The site on this target, a TusA family sulfurtransferase from Betaproteobacteria, posed a problem of mixed chemistry. Nonpolar side chains from its strands and a helix lay beside an exposed stretch of backbone and a partly polar N-terminal loop. A binder had to cover the greasy surface while repaying any polar groups it cut off from water.

Target sequence: MIEANLVVDASNKTCPLPVLYAKKALQTLSVNDTLLIICTDLKAEDDLKNFCKKKGHLYVSGELKDDKLFIILKKC

The starting binder was a nanobody (VHH): EVKLVESGGGLVQPGGSLRLSCAASGSIYIPRIMGWYRQTPGKQRDLVADITVLGRTNYGDSVKGRFTISRDNTKNTVYLQMNSLKPEDTAVYYCYGSITRDTTYWGQGTQVTVSS

Computed backbone of the complex, before any changes:
């Protein structure tokens, strides 16, 4: 898994918090920087995909490890 | 801002063990890398060990096989188990955490003394 430019912990957070955390974090990044967001709410994957599509960012990957969803986004 | 709180230092006999802890708080961001450097008077800080969010570890040559670093991302806390301690391990141990490539935070340091 690629080392990200910024890491956000959204464990034990449910809608809308994972998207809100991702939005806040991406605002601090430069274009082409990556964000790792760690989630436990499985709905966060679809929510983040929809957020990226709507705002023009890239959903790079989502991996389940140890009951946590490790999601990489890229700012575009 | 991110605050690092260190604990676990002290005085120990050669061959003994200590466990250091460092907790990061104050932000939704967690450090990409956390770990320790150590410093003796008049010298530069030397890497002891660090660990990434994904669990990748890096150790200084002088501590390999004796020290083990681990990380609990849910508590945003890093642990250093120090075994088989030697007098040359005596130093101030500084926790550090890297949030971004350009943003690193340091703890206040904790004294570890290994003396017979």
């Amino acid at each position: 898994m690629i080392e990200a430019n910024l890491v956000v912990d959204a464990s034990n957070k449910t809608c809308p918090l994972p998207v809100l955390y991702a939005k806040k974090a991406l605002q601090t990044l430069s274009v082409n920087d990556t964000l790792l967001i760690i989630c436990t709410d499985l709905k966060a994957e679809d929510d983040l995909k929809n957020f990226c599509k709507k705002k023009g960012h890239l959903y790079v990957s989502g991996e389940l490890k140890d009951d946590k969803l490790f999601i990489i986004l890229k700012k575009c | 801002e991110v605050k690092l709180v260190e604990s676990g230092g002290g005085l120990v006999q050669p061959g003994g063990s200590l466990r250091l802890s460092c907790a990061a708080s104050g932000s939704i961001y967690i450090p990409r890398i956390m770990g320790w450097y150590r410093q003796t008077p008049g010298k530069q800080r030397d890497l002891v060990a660090d660990i990434t969010v994904l669990g990748r570890t890096n150790y200084g040559d002088s501590v390999k096989g004796r020290f083990t670093i681990s990380r609990d991302n849910t508590k945003n806390t890093v642990y250093l188990q120090m075994n088989s301690l030697k007098p040359e391990d005596t130093a101030v141990y500084y926790c550090y955490g890297s949030i971004t490539r350009d943003t690193t935070y340091w703890g206040q340091g904790t004294q570890v003394t290994v003396s017979s």

All structures and binding outcomes here were computed predictions, not measurements. Residues are numbered sequentially along each chain, not by an antibody convention.

In the starting model, the binder's CDR1 formed backbone-to-backbone hydrogen bonds from I28 to target D9 and from I30 to target V7, with Y29 and R32 adding side-chain contacts. In CDR2, V53 rested on target V7, and L54 on target M1 and F70. This design was the first running best.

The first variant, I28Y+Y29N, changed neighbouring CDR1 residues. The I28 side chain had lain against target Y21, and Y29 against target L6, V8 and A25. On the matter of this pair, predicted binding suffered badly. The model could not place the binder reliably, leaving no new contacts to read. A small amide was probably a poor match for the nonpolar patch under Y29, but the two effects could not be separated.

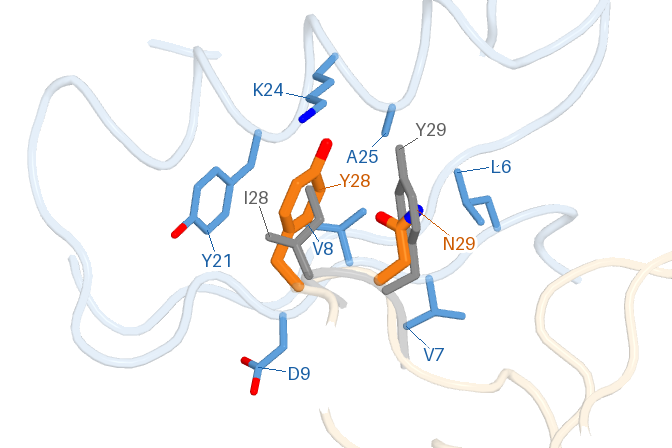
I28Y+Y29N, with old side chains in gray, new ones in orange, and target residues including L6, V8, Y21 and A25 in blue. Here and below, any dashes link polar atoms that lie close in one sampled model; the text goes by what most predictions agree on, which may be fewer bonds.

Y29L+R32Y replaced the same tyrosine along with CDR1's R32, which had leaned on target N5 and V7. By the model's reckoning, this variant was a far weaker binder than the running best. No dependable binding geometry emerged. Losing a ring at position 29, adding one at position 32, or both could have spoiled the fit.

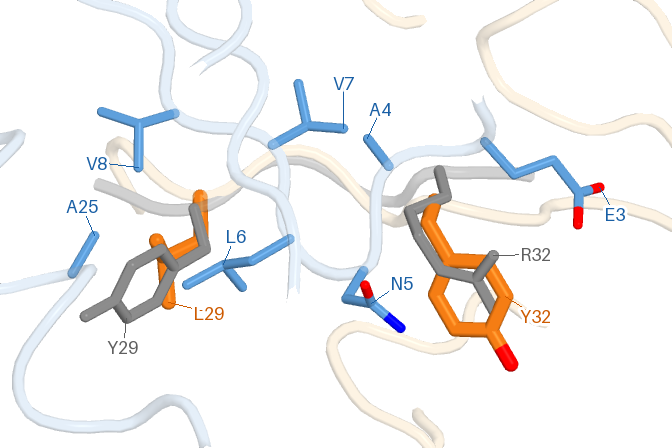
Y29L+R32Y, with target residues E3 through V8 and A25.

Y29L was then made alone, where the tyrosine had spanned target L6 and V8 on the strand and A25 on the helix. According to the prediction, it made the binder worse at holding the target. Leucine kept only target L6, suggesting that it was too short to bridge strand and helix. Since the preceding pair had fared worse still, R32Y appeared to carry its own cost, at least alongside Y29L.

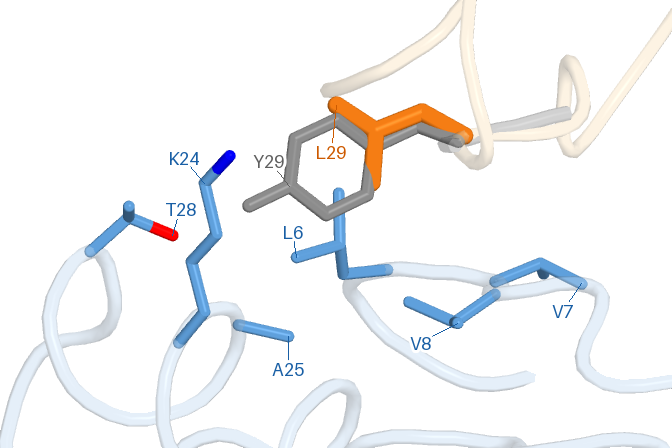
Y29L, with target L6, V7, V8, K24, A25 and T28.

I28Y+R32L kept Y29 but replaced the CDR1 residues that had met target D9 and Y21 on one side and target N5 and V7 on the other. The pair was best thought of as a large downgrade to predicted binding. The binder found no convincing position on the target, and neither substitution was tested alone, so the cause stayed unresolved.

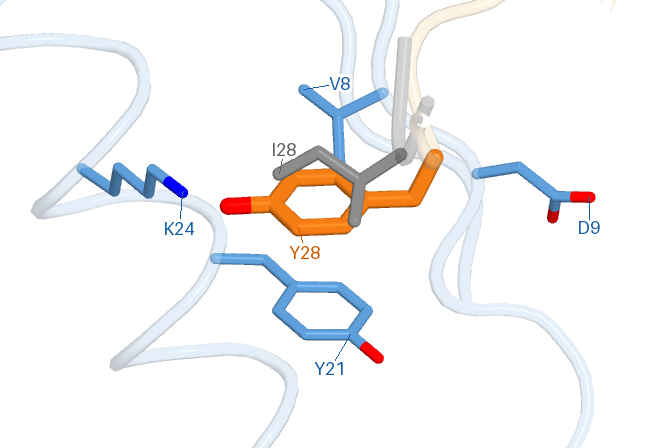
The I28Y substitution, with target V8, D9, Y21 and K24.

Y29G removed the side chain that had covered target L6, V8 and A25. After this substitution, the modelled binder held on far more loosely than the running best did, and its placement became uncertain. Glycine offers no side chain to bury and makes a loop more flexible, either of which could have undermined CDR1.

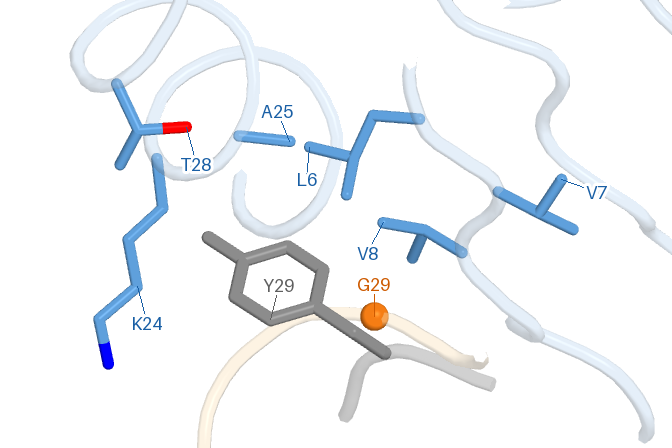
Y29G, shown with target residues including L6, V8 and A25.

T100A altered CDR3, at a threonine that had only grazed target N5 and L6. With this substitution made, recognition of the target was expected to continue essentially unaltered. Alanine kept a faint contact with target N5, so the threonine's hydroxyl and methyl groups probably contributed little. The starting design remained the running best.

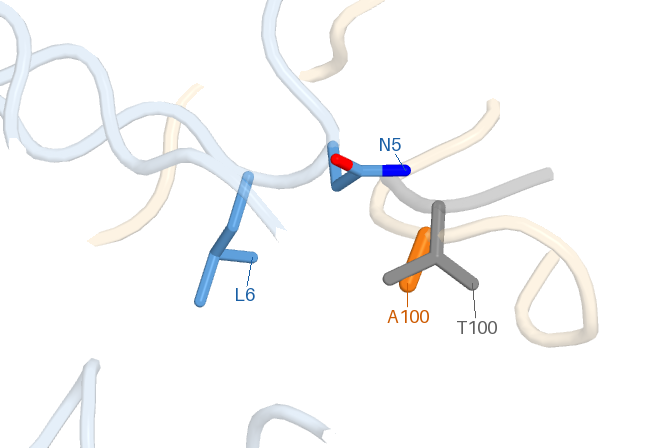
T100A, with target N5 and L6.

Y29I+L54Q changed both the CDR1 tyrosine over target L6, V8 and A25 and the CDR2 leucine against target M1 and F70. As for computed binding, it suffered. Isoleucine reached only target L6, and glutamine only target M1. Both positions had given up nonpolar contacts, a plausible reason for the decline, although this variant could not apportion it.

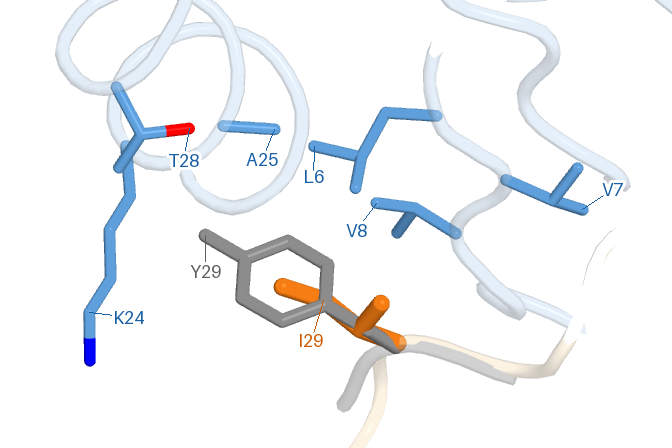
The Y29I substitution, with target L6, V7, V8, K24, A25 and T28.

I30Y put an aromatic ring on the CDR1 residue that had both bonded to the backbone of target V7 and nestled against that residue. The model rated this variant a much weaker binder than the running best. Yet the tyrosine kept both interactions, added contact with target D9 and I38, and hydrogen-bonded to D9, while binder T74 reached target K68. These contacts did not explain the loss. Strain from the larger side chain, or partial burial of the aspartate's charge, might have outweighed them.

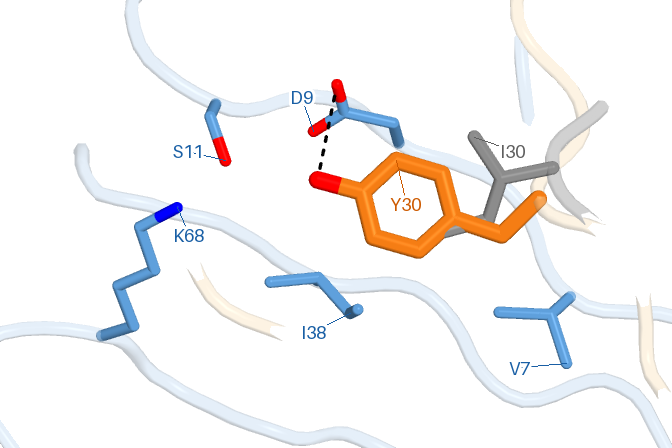
I30Y, with target V7, D9, S11, I38 and K68.

I99Y replaced a CDR3 isoleucine that had just brushed target N5 and L6. According to the prediction, it made the binder better at holding the target, and it was carried forward in the new running best. The tyrosine itself stayed in marginal contact with the same residues. Elsewhere, binder I28 lost its backbone hydrogen bond with target D9, and framework residue T74 gained a backbone hydrogen bond to that aspartate. The benefit may therefore have been indirect, through a small change in how the binder sat.

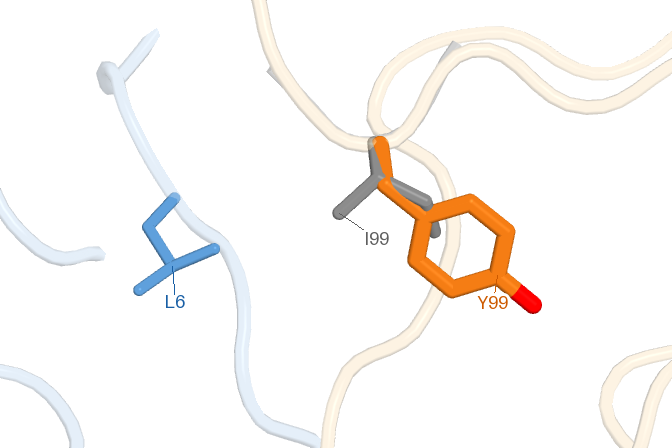
I99Y, with target L6.

R32K exchanged one positive residue for another in CDR1. In the running best, the arginine had hydrogen-bonded to the backbone of target A4. The exchange amounted to a downgrade in predicted binding. Lysine lay against target N5 without making that bond, which suggested that a well-placed hydrogen-bond donor mattered more here than charge alone.

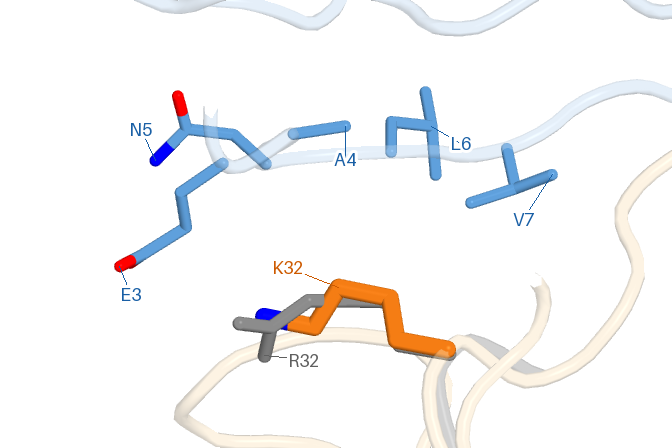
R32K, with target E3, A4, N5, L6 and V7.

L54Q, now the only change to the running best, put an amide in place of the CDR2 leucine touching target M1 and F70. After L54Q, the binder was predicted to hold on more loosely than the running best did. Glutamine traded both contacts for a backbone hydrogen bond to target K65, while binder R32 gained a salt bridge with target E3 and contact with V7. These additions apparently did not repay the lost hydrophobic packing.

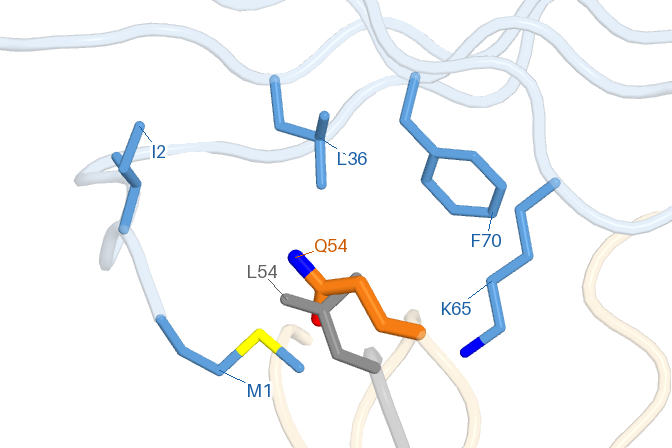
L54Q, with target M1, I2, L36, K65 and F70.

Y29P introduced proline where the CDR1 tyrosine had rested on target L6, V8 and A25. With this substitution made, recognition was expected to deteriorate sharply. The model gave no trustworthy arrangement of the complex. Proline lacks tyrosine's reach and restricts the backbone, so it may also have disturbed the adjacent bond between binder I30 and target V7.

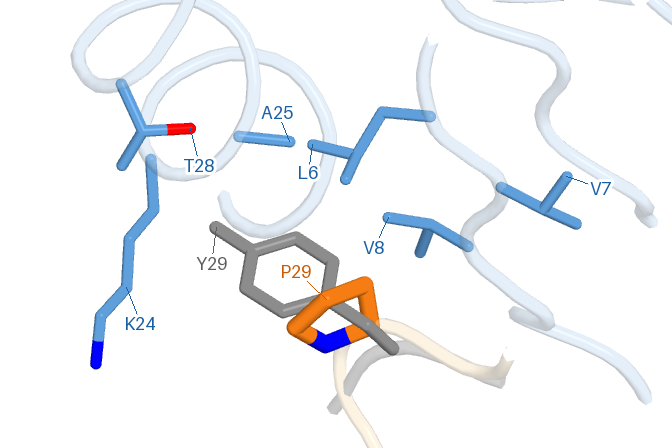
Y29P, shown with target residues including L6, V7, V8 and A25.

I28L moved the branch point of the CDR1 side chain that by now lay against target Y21 and K24 on the helix. On the matter of I28L, modelled binding was essentially unaffected. Leucine kept both partners and added target V8, and binder Y29 picked up target V7. The surface seemed to accept either aliphatic shape, and the substitution was not kept.

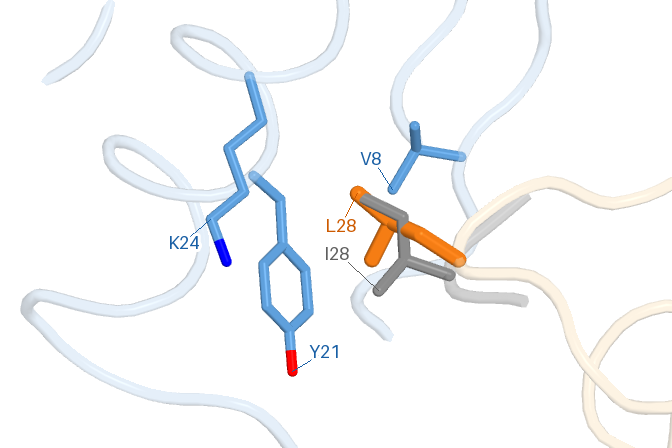
I28L, with target V8, Y21 and K24.

I28M+T52K changed that same isoleucine over target Y21 and K24, together with a CDR2 threonine in slight contact with target E3. By the model's reckoning, the variant was about as good a binder as the running best, and it was not adopted. Methionine met target V8, Y21 and K24, as leucine had. Lysine found no lasting partner despite the nearby glutamate. Both substitutions may have been neutral, though opposing effects could have cancelled.

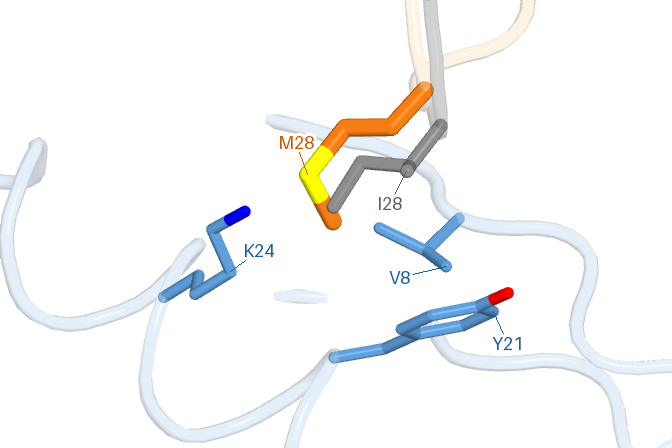
The I28M substitution, with target V8, Y21 and K24.

Y29M placed a flexible, nonpolar chain where the ring had covered target L6, V8 and A25. The prediction had it making the binder much worse at holding the target. Methionine retained target L6 and A25 but lost V8. As with the other replacements here, the missing broad, rigid ring was a likely cause. The contacts did not explain why methionine cost more than leucine had in the starting design.

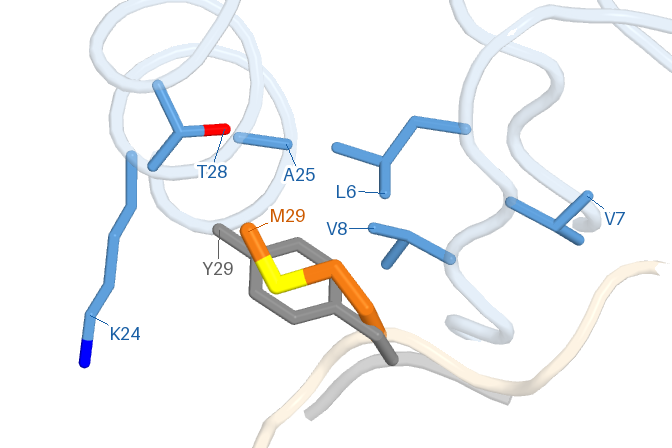
Y29M, with target L6, V7, V8, K24, A25 and T28.

I28F+R101Q replaced the CDR1 isoleucine on target Y21 and K24 and a CDR3 arginine that had skimmed target N5. The pair counted as an upgrade to predicted binding, and both joined I99Y in the running best. Phenylalanine covered target V8, Y21 and K24, while glutamine had no persistent contact. Binder L54 gained a backbone hydrogen bond to target K65, framework N73 met target I38, and binder T74 lost its bond to target D9. A flat ring may have covered this patch more fully than leucine or methionine, which had the same partners, but no variant separated its effect from that of R101Q.

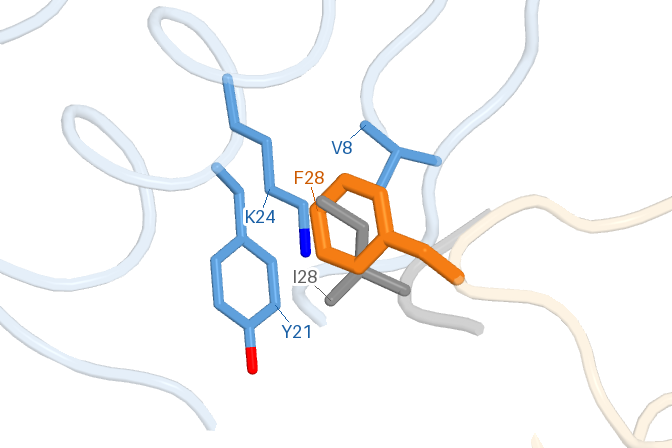
The I28F substitution, with target V8, Y21 and K24.

R32N put a short, neutral amide in place of the CDR1 arginine bonded to the backbone of target A4. After R32N, the modelled binder held on more tightly than the running best did, and the substitution was kept. Asparagine hydrogen-bonded to the backbone of both target E3 and A4 and rested against I2. Binder I33 gained contact with target M1, and binder T52 touched and hydrogen-bonded to target E3, although binder L54 lost its bond to target K65. The compact amide probably let the target's N-terminal loop lie closer while supplying the backbone bonding that lysine had not.

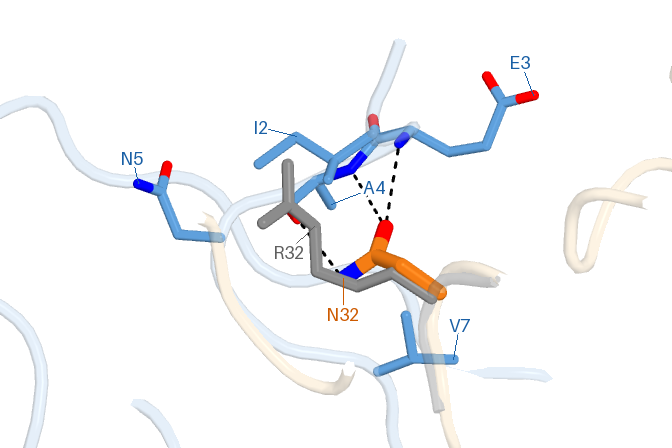
R32N, with target I2, E3, A4, N5 and V7.

The best design overall carried I28F+R32N+I99Y+R101Q. It was predicted to bind far better than the starting nanobody, with a confidently modelled interface.

Final sequence: EVKLVESGGGLVQPGGSLRLSCAASGSFYIPNIMGWYRQTPGKQRDLVADITVLGRTNYGDSVKGRFTISRDNTKNTVYLQMNSLKPEDTAVYYCYGSYTQDTTYWGQGTQVTVSS

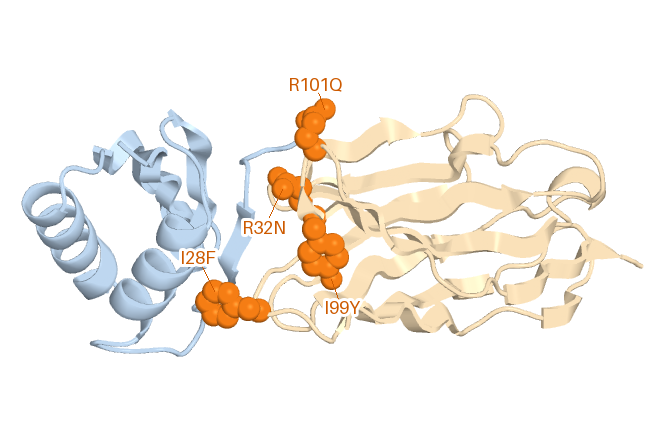
The final complex, with the target in pale blue, the binder in pale orange and the side chains that differ from the start as orange spheres.

The predictions favored an interface carried mainly by CDR1. Binder position 29 needed tyrosine across target L6, V8 and A25. Every variant that replaced it lost ground, though no other aromatic residue was tried. Position 30, bonded to the backbone of target V7, did much better with isoleucine than with tyrosine. Position 28 accepted several hydrophobic side chains against target V8, Y21 and K24, with phenylalanine doing best in the company of R101Q. Tyrosine there appeared only in pairs, both unfavorable. At position 32, the preference was for a short amide able to bond to the backbone of target E3 and A4.

Around that core, the predictions favored leucine over glutamine at binder position 54, which ended up against target E3, L36 and F70. In the final model, target E3 also took a hydrogen bond from binder T52 and a salt bridge from binder R56, while framework N73 and T74 met target I38 and K68, respectively. CDR3 stayed peripheral, although tyrosine was favored at position 99. The changes to avoid, on these predictions, were removing the ring at position 29, adding tyrosine's bulk at 30, placing lysine or probably tyrosine at 32, and trading the nonpolar packing at 54 for a polar contact.